The target was a DUF7793 domain-containing protein from Arthrobacter.

Target sequence: MDPFTANFDRGILRLRWRRGVEITHPYAVAAAAALAEFHGPTALPLLVHMHGITGITPEARIGMSSYRGFSRVALVGQDVVDEVMSGFSHRSPTTTRYFTSETDAVAWLLESSSSHAPA

Starting minibinder sequence: GKLVYLRFYRKDGKFYIDIERGKRKVKLEYDPKDFFKYIYKNMKSRAIVVKGKDISDINDGSVELVIDENN

All structures, and the effects of all mutations, were inferred from computational predictions rather than measured.

Step 1 introduced Arg7Lys+Ile19Val+Arg46Lys+Glu69Asp into the binder. The variant's predicted grip on the target was tighter than before, and it became the baseline. Binder Val19, on strand 2, still packed against target Val81 and Val84, while Lys46, on the binder's helix, kept the salt bridge to target Glu83. On strand 5, the shorter Asp69 retained a hydrogen bond to the backbone of target Val80 and now touched Asp79, despite their like charges. Position 7 made no steady contact. Elsewhere, binder Ile17 gained packing and Tyr30 a backbone hydrogen bond with target Val84, suggesting a closer overall fit that could not be credited to any one mutation.

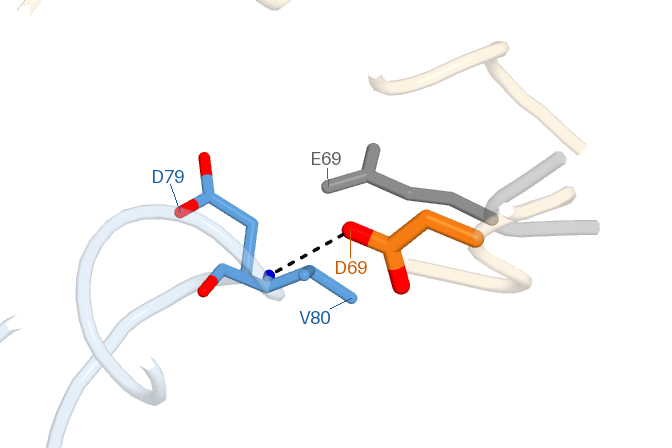
Glu69Asp beside target Asp79 and Val80, with the old side chain in gray, the new one in orange and target residues in blue. In every panel, a dashed line is a polar contact in that particular model; the text counts only contacts that most of the models share.

Step 2 made two helix mutations, Phe35Leu+Asn42Lys. The takeaway was that predicted binding improved, and both were carried forward. Binder Asn42 had lacked a steady partner, whereas the longer, positive lysine formed a salt bridge with target Glu83. Binder Leu35 lay against target His90, as phenylalanine had, and also reached Arg91. Either new interaction could have accounted for the gain.

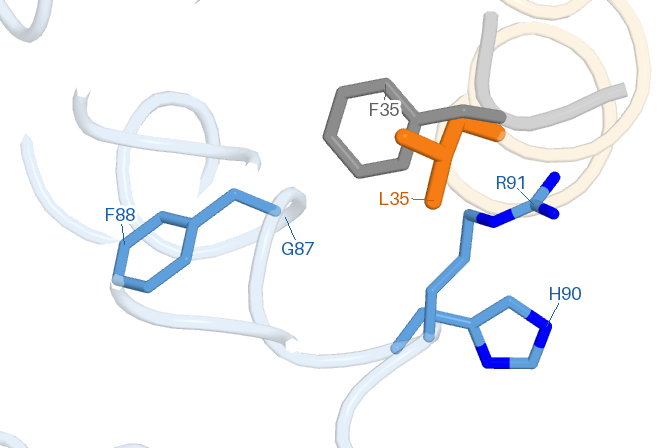
Phe35Leu with target Gly87, Phe88, His90 and Arg91.

Step 3 placed Val19Ile+Glu29Thr+Leu35His+Met43His in the binder, giving what was likely a far poorer binder than the baseline, according to the prediction. Binder His35 gave up leucine's packing against target His90 and Arg91 and only grazed Gly87 and Phe88. The other mutated positions kept their partners, but binder Leu28 and Tyr30 lost contacts. Putting polar histidines at two hydrophobic helix positions may have cost more than new packing around target Val84 returned.

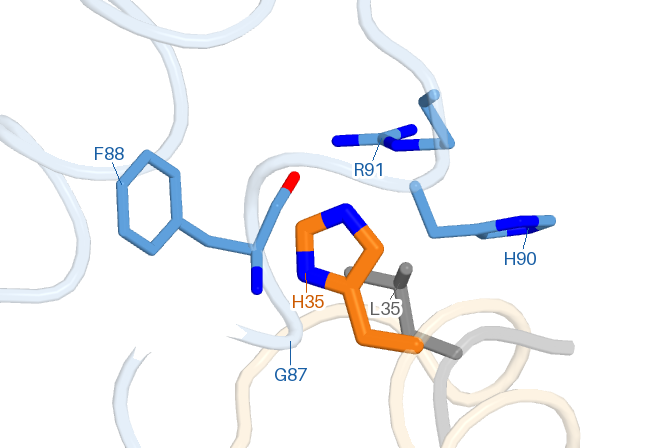
Leu35His with target Gly87, Phe88, His90 and Arg91.

In step 4, Arg21His+Glu29Leu+Pro32Gln+Asp69Met appeared to impair modelled binding. On binder strand 2, His21 offered target Asp79 a hydrogen bond in place of arginine's salt bridge and no longer reached Val81. Binder Met69 lost the hydrogen bond to the backbone of target Val80. These losses plausibly outweighed a new hydrogen bond from binder Gln32 to target Arg91. Binder residue 29 still held target Arg61 through its main chain.

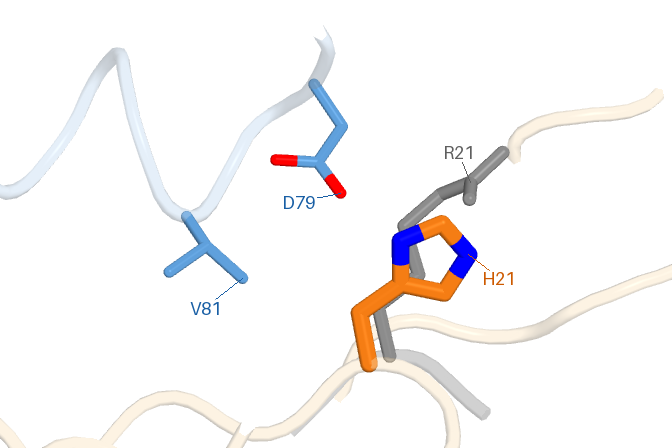
Arg21His with target Asp79 and Val81.

Step 5 tested Leu6Phe+Arg21Gln+Leu35Ser+Ile39Leu. For the binder in complex with the target, this was computed to be an affinity-reducing change. Neutral binder Gln21 could not form the salt bridge to target Asp79, and the small Ser35 scarcely reached target His90 and Arg91. Binder Phe6 and Leu39 both added packing against target Val84, but apparently too little to compensate.

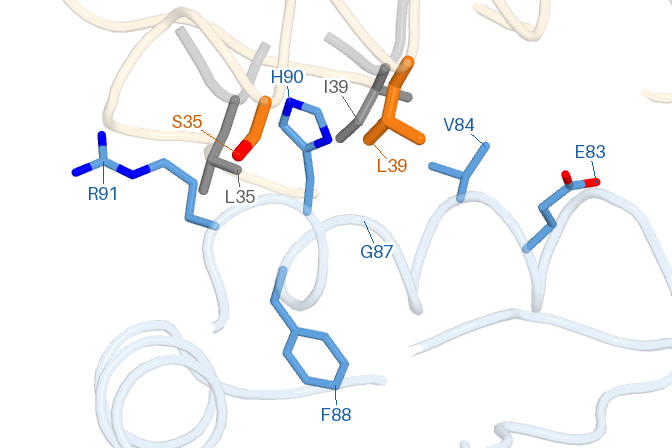
Leu35Ser+Ile39Leu with target Val84, Gly87, His90 and Arg91.

Step 6 introduced Leu6Phe+Leu35Arg+Lys46Glu+Asp69Asn. The variant's expected grip was far looser than the baseline's. It could not be placed reliably on the target, so only the old contacts offered clues. Binder Lys46 had paired with target Glu83, and binder Leu35 had rested against target Arg91. The mutations would have brought like charges together at both sites, a possible source of repulsion.

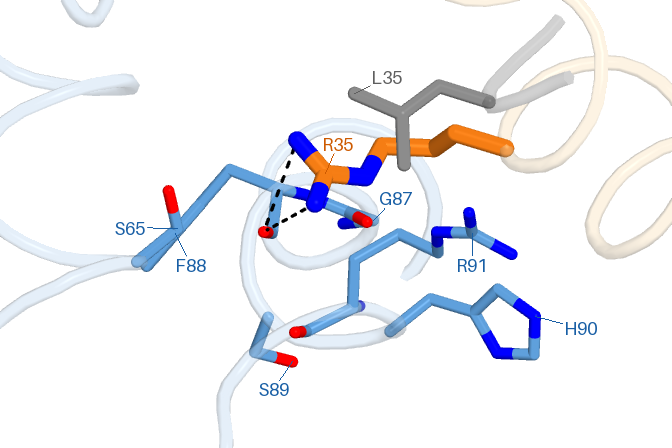
Leu35Arg with target Phe88, His90, Arg91 and nearby residues.

For step 7, Arg21Lys+Leu28Arg+Ile67Glu+Asp69Leu, the takeaway was that predicted binding deteriorated sharply. No dependable model of the complex emerged. In the baseline, binder Leu28 on strand 3 had covered target Val84 and Met85, and binder Ile67 on strand 5 had covered target Val80. Burying a charge against nonpolar side chains is costly, which may explain the result.

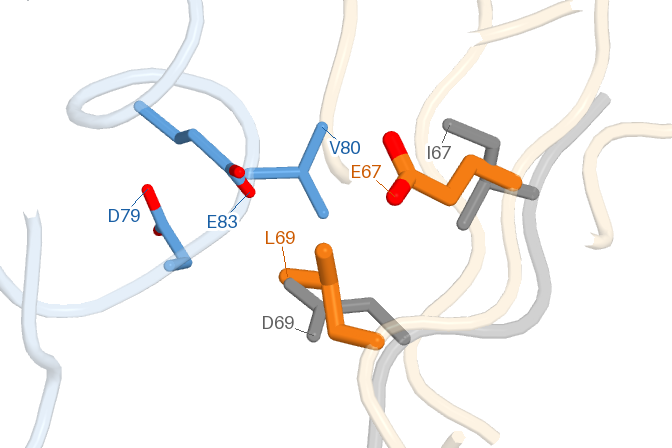
Asp69Leu+Ile67Glu, overlaid on the baseline's pose, with target Asp79, Val80 and Glu83.

Step 8 put Arg10Asn+Tyr30Ile+Pro32Ser+Tyr38Leu in the binder, which was predicted to bind more poorly than the baseline. Binder Tyr30, on strand 3, had hydrogen-bonded to the backbone of target Val84 and Met85; isoleucine, which has no hydroxyl, merely brushed target Arg61. Binder Ser32 kept little of proline's contact with target Arg91, and binder Asp34 lost its salt bridge to that residue. Binder Leu38 still met target His90 and position 10 had no steady partner, so the loss probably arose around positions 30 and 32.

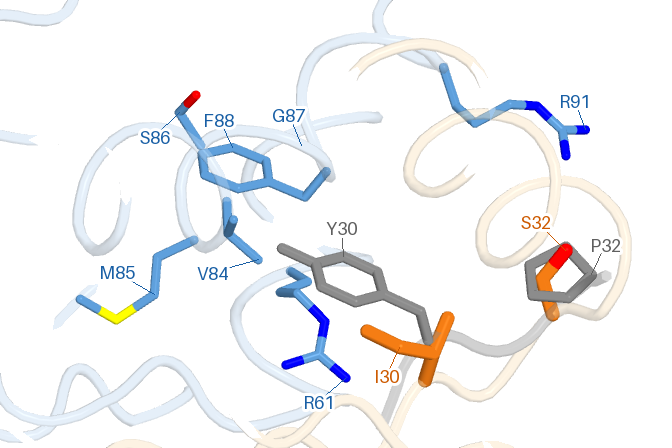
Tyr30Ile+Pro32Ser with target Arg61, Val84, Met85, Gly87 and Arg91.

Step 9 tested Tyr38His+Lys42His+Lys46Tyr+Ile67Phe, which was computed to be a strongly affinity-reducing change. The binder's position became uncertain. Both binder lysines that had paired with target Glu83 were replaced by largely uncharged rings, presumably leaving that acid without a partner. The bulkier Phe67 may also have fitted poorly against target Val80.

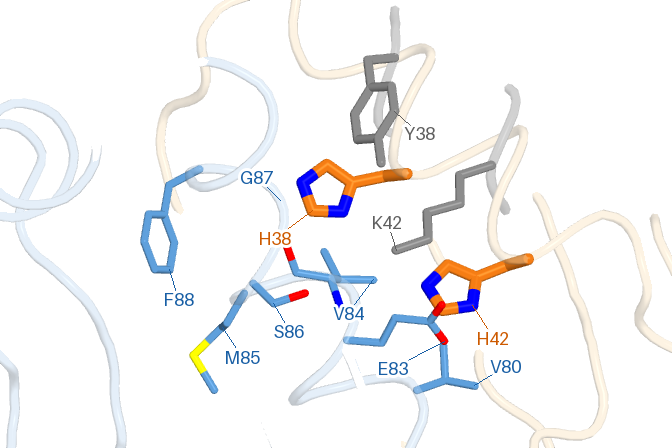
Tyr38His+Lys42His, overlaid on the baseline's pose, with target Glu83, Val84, Gly87 and nearby residues.

In step 10, Glu20Lys+Pro32Glu appeared to have essentially no effect on modelled binding, and the baseline was retained. Binder position 20 had no steady contact before or after. In the binder's loop, Glu32 only skimmed target Ile62 and Arg91, where proline had packed against the latter. Binder Tyr30 exchanged its hydrogen bonds for packing against target Arg61, and binder Leu35 gained target Phe88. Gains and losses seemed to cancel.

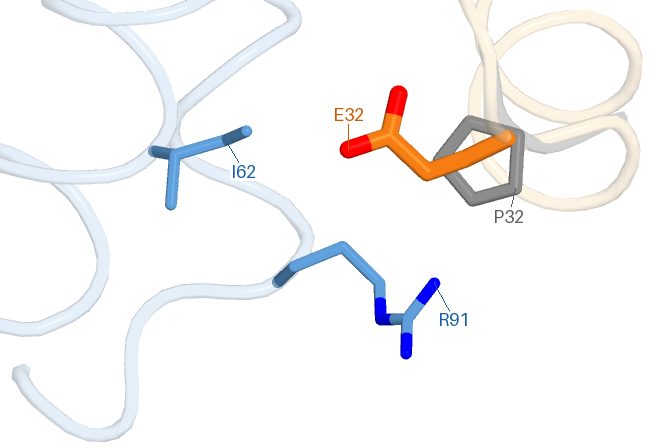
Pro32Glu with target Ile62 and Arg91.

Step 11 introduced Val26Tyr+Lys42Asn+Met43Asn+Ile67Ser. The variant's predicted grip was much looser than before, and its bound arrangement was unresolved. Small polar residues replaced binder Met43 and Ile67, which had covered target Val84 and Val80, while Asn42 removed a charge facing target Glu83. Tyrosine may also have been too large for the space binder Val26 had filled beside target Val81 and Met85.

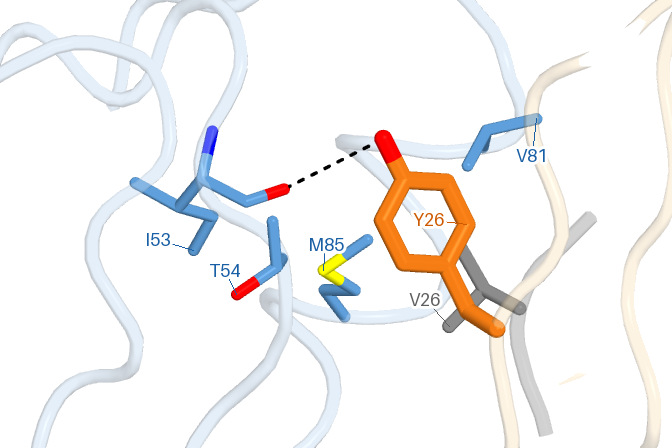
Val26Tyr with target Ile53, Thr54, Val81 and Met85.

Step 12 combined Glu20Lys+Pro32Glu+Lys37Ile+Ile48Val. Here the takeaway was that computed binding improved, and all four mutations entered the baseline. Binder Glu32 now formed a salt bridge with target Arg61 and packed against Arg91, placing an acid near two positive side chains. Binder Tyr30 and Leu35 shifted as in step 10. Only Lys37Ile, on the helix, and Ile48Val, on strand 4, distinguished this variant from that one, yet neither steadily touched the target. One or both may have acted indirectly, in a way the contacts did not reveal.

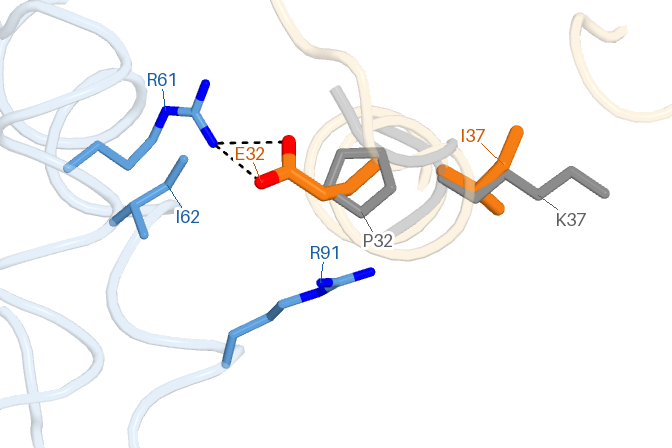
Pro32Glu+Lys37Ile with target Arg61, Ile62 and Arg91.

Step 13 placed Glu32Ser+Lys46Arg in the binder, and the result was expected to be a poorer binder than the baseline. Binder Arg46 preserved the salt bridge to target Glu83. The short, neutral Ser32, however, lost the bridge to target Arg61 and most of the contact with Arg91, making it the likelier cause.

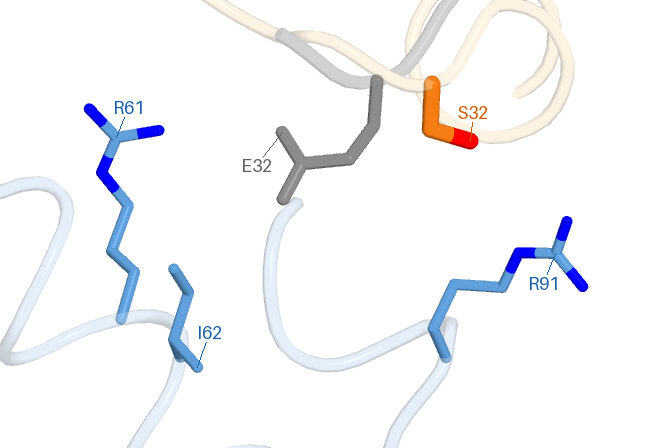
Glu32Ser with target Arg61, Ile62 and Arg91.

In step 14, Leu35Asp+Asp69Glu appeared to impair predicted binding. Binder Asp35 gained a salt bridge to target Arg91 but surrendered leucine's packing against Phe88 and His90, and binder Glu32 lost hold of both target arginines. Binder Glu69 kept the hydrogen bond to target Val80. A new ion pair, it seemed, need not repay the interactions it displaces, although position 69 may have contributed.

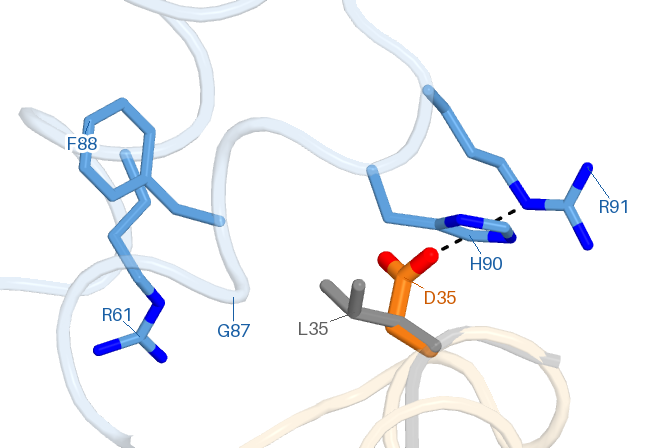
Leu35Asp with target Arg61, Phe88, His90 and Arg91.

Step 15 tested Tyr38Ala+Lys42Arg. In the modelled complex this was a roughly affinity-neutral change, and it was not carried forward. Binder Ala38 still touched target His90, suggesting that the aromatic ring was dispensable. Binder Arg42 made only glancing contact with target Glu83; the lost salt bridge may have mattered little because binder Lys46 still supplied one.

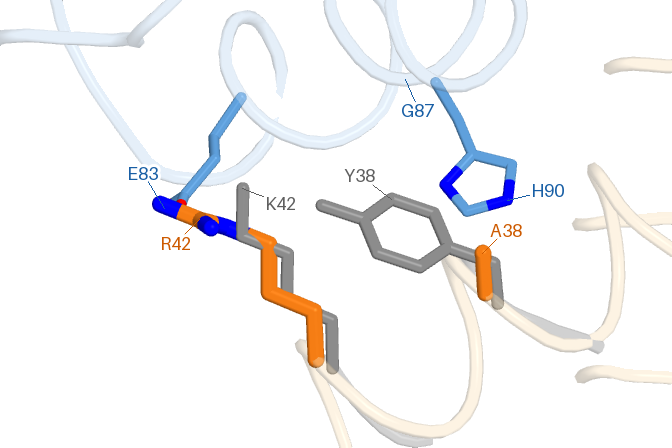
Tyr38Ala+Lys42Arg with target Glu83, Gly87 and His90.

Step 16 introduced Ile17Met+Leu28Tyr+Asp69Phe+Asn71Tyr. The variant's computed grip was far looser than before, with no trustworthy placement on the target. Binder Ile17 and Leu28 had fitted against target Val84 and Met85, while binder Asp69 and Asn71 had met target Val80 and Thr100, respectively. The new aromatic rings may have crowded these sites, and phenylalanine's side chain could not accept aspartate's hydrogen bond.

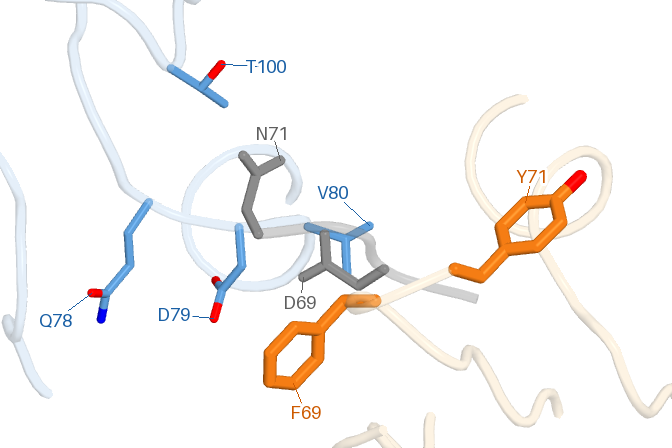
Asp69Phe+Asn71Tyr with target Gln78, Asp79, Val80 and Thr100.

For step 17, Arg21Lys+Tyr38Leu+Ile39Phe+Lys51Arg, the takeaway was that predicted binding deteriorated greatly. Binder Lys21 kept arginine's partners, and position 51 had none. On the helix, however, Phe39 lost isoleucine's contact with target Gly87, and binder Leu38 moved from target His90 to Val84. Binder Glu32 also parted from target Arg61 and Arg91. Although some new contacts formed, the pattern suggested a displaced helix, perhaps pushed by the larger Phe39.

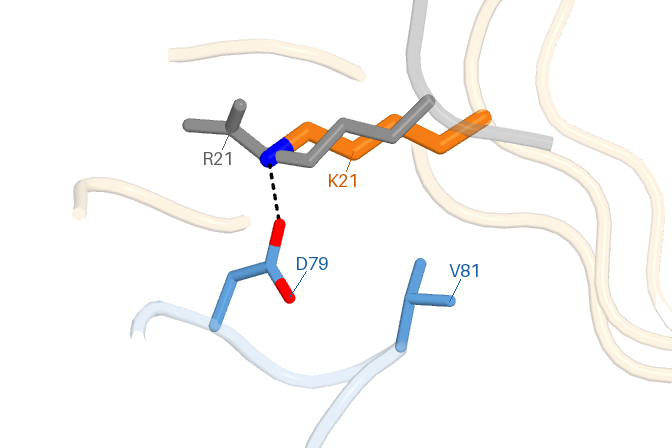
Arg21Lys with target Asp79 and Val81.

The best design was the baseline reached in step 12, which was predicted to bind far better than the start and had a confidently modelled interface. It carried Arg7Lys+Ile19Val+Glu20Lys+Pro32Glu+Phe35Leu+Lys37Ile+Asn42Lys+Arg46Lys+Ile48Val+Glu69Asp.

Final sequence: GKLVYLKFYRKDGKFYIDVKRGKRKVKLEYDEKDLFIYIYKKMKSKAVVVKGKDISDINDGSVELVIDDNN

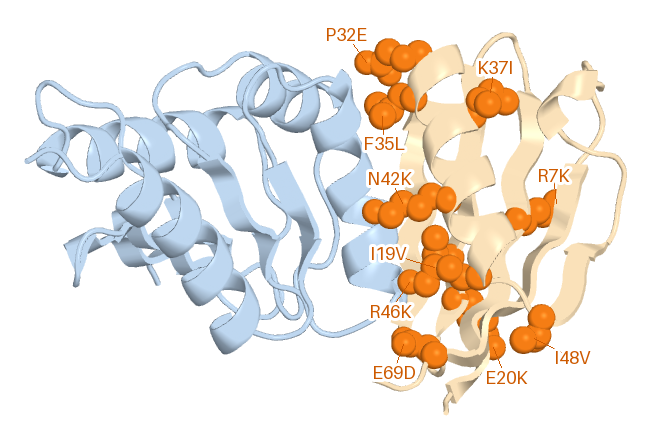
The final complex, with the target in pale blue, the binder in pale orange and side chains that differ from the start as orange spheres.

Against this target, the predictions favored moderately sized hydrophobic side chains bordered by complementary charges. Binder Val4, Ile17, Val19, Val26, Leu28, Met43 and Ile67 covered target Val80, Val81, Val84 and Met85, while binder Leu35 and Ile39 extended the packing to target Gly87, Phe88 and His90. The target's acids called for positive partners: binder Arg21 and Arg24 at target Asp79, with Arg24 also reaching target Asp82, and binder Lys42 and Lys46 at target Glu83. Target Arg61 and Arg91 were matched by binder Glu32 and Asp34, and binder Asp69 hydrogen-bonded to the backbone of target Val80. Binder position 38 seemed able to accept a small residue.

The predictions disfavored variants with polar or charged residues at binder positions 28, 35, 43 or 67, aromatic rings at 26, 28, 39, 67 or 69, or no positive charge at 21 or 46. Because every step changed several residues, these preferences remained inferences from combinations of mutations.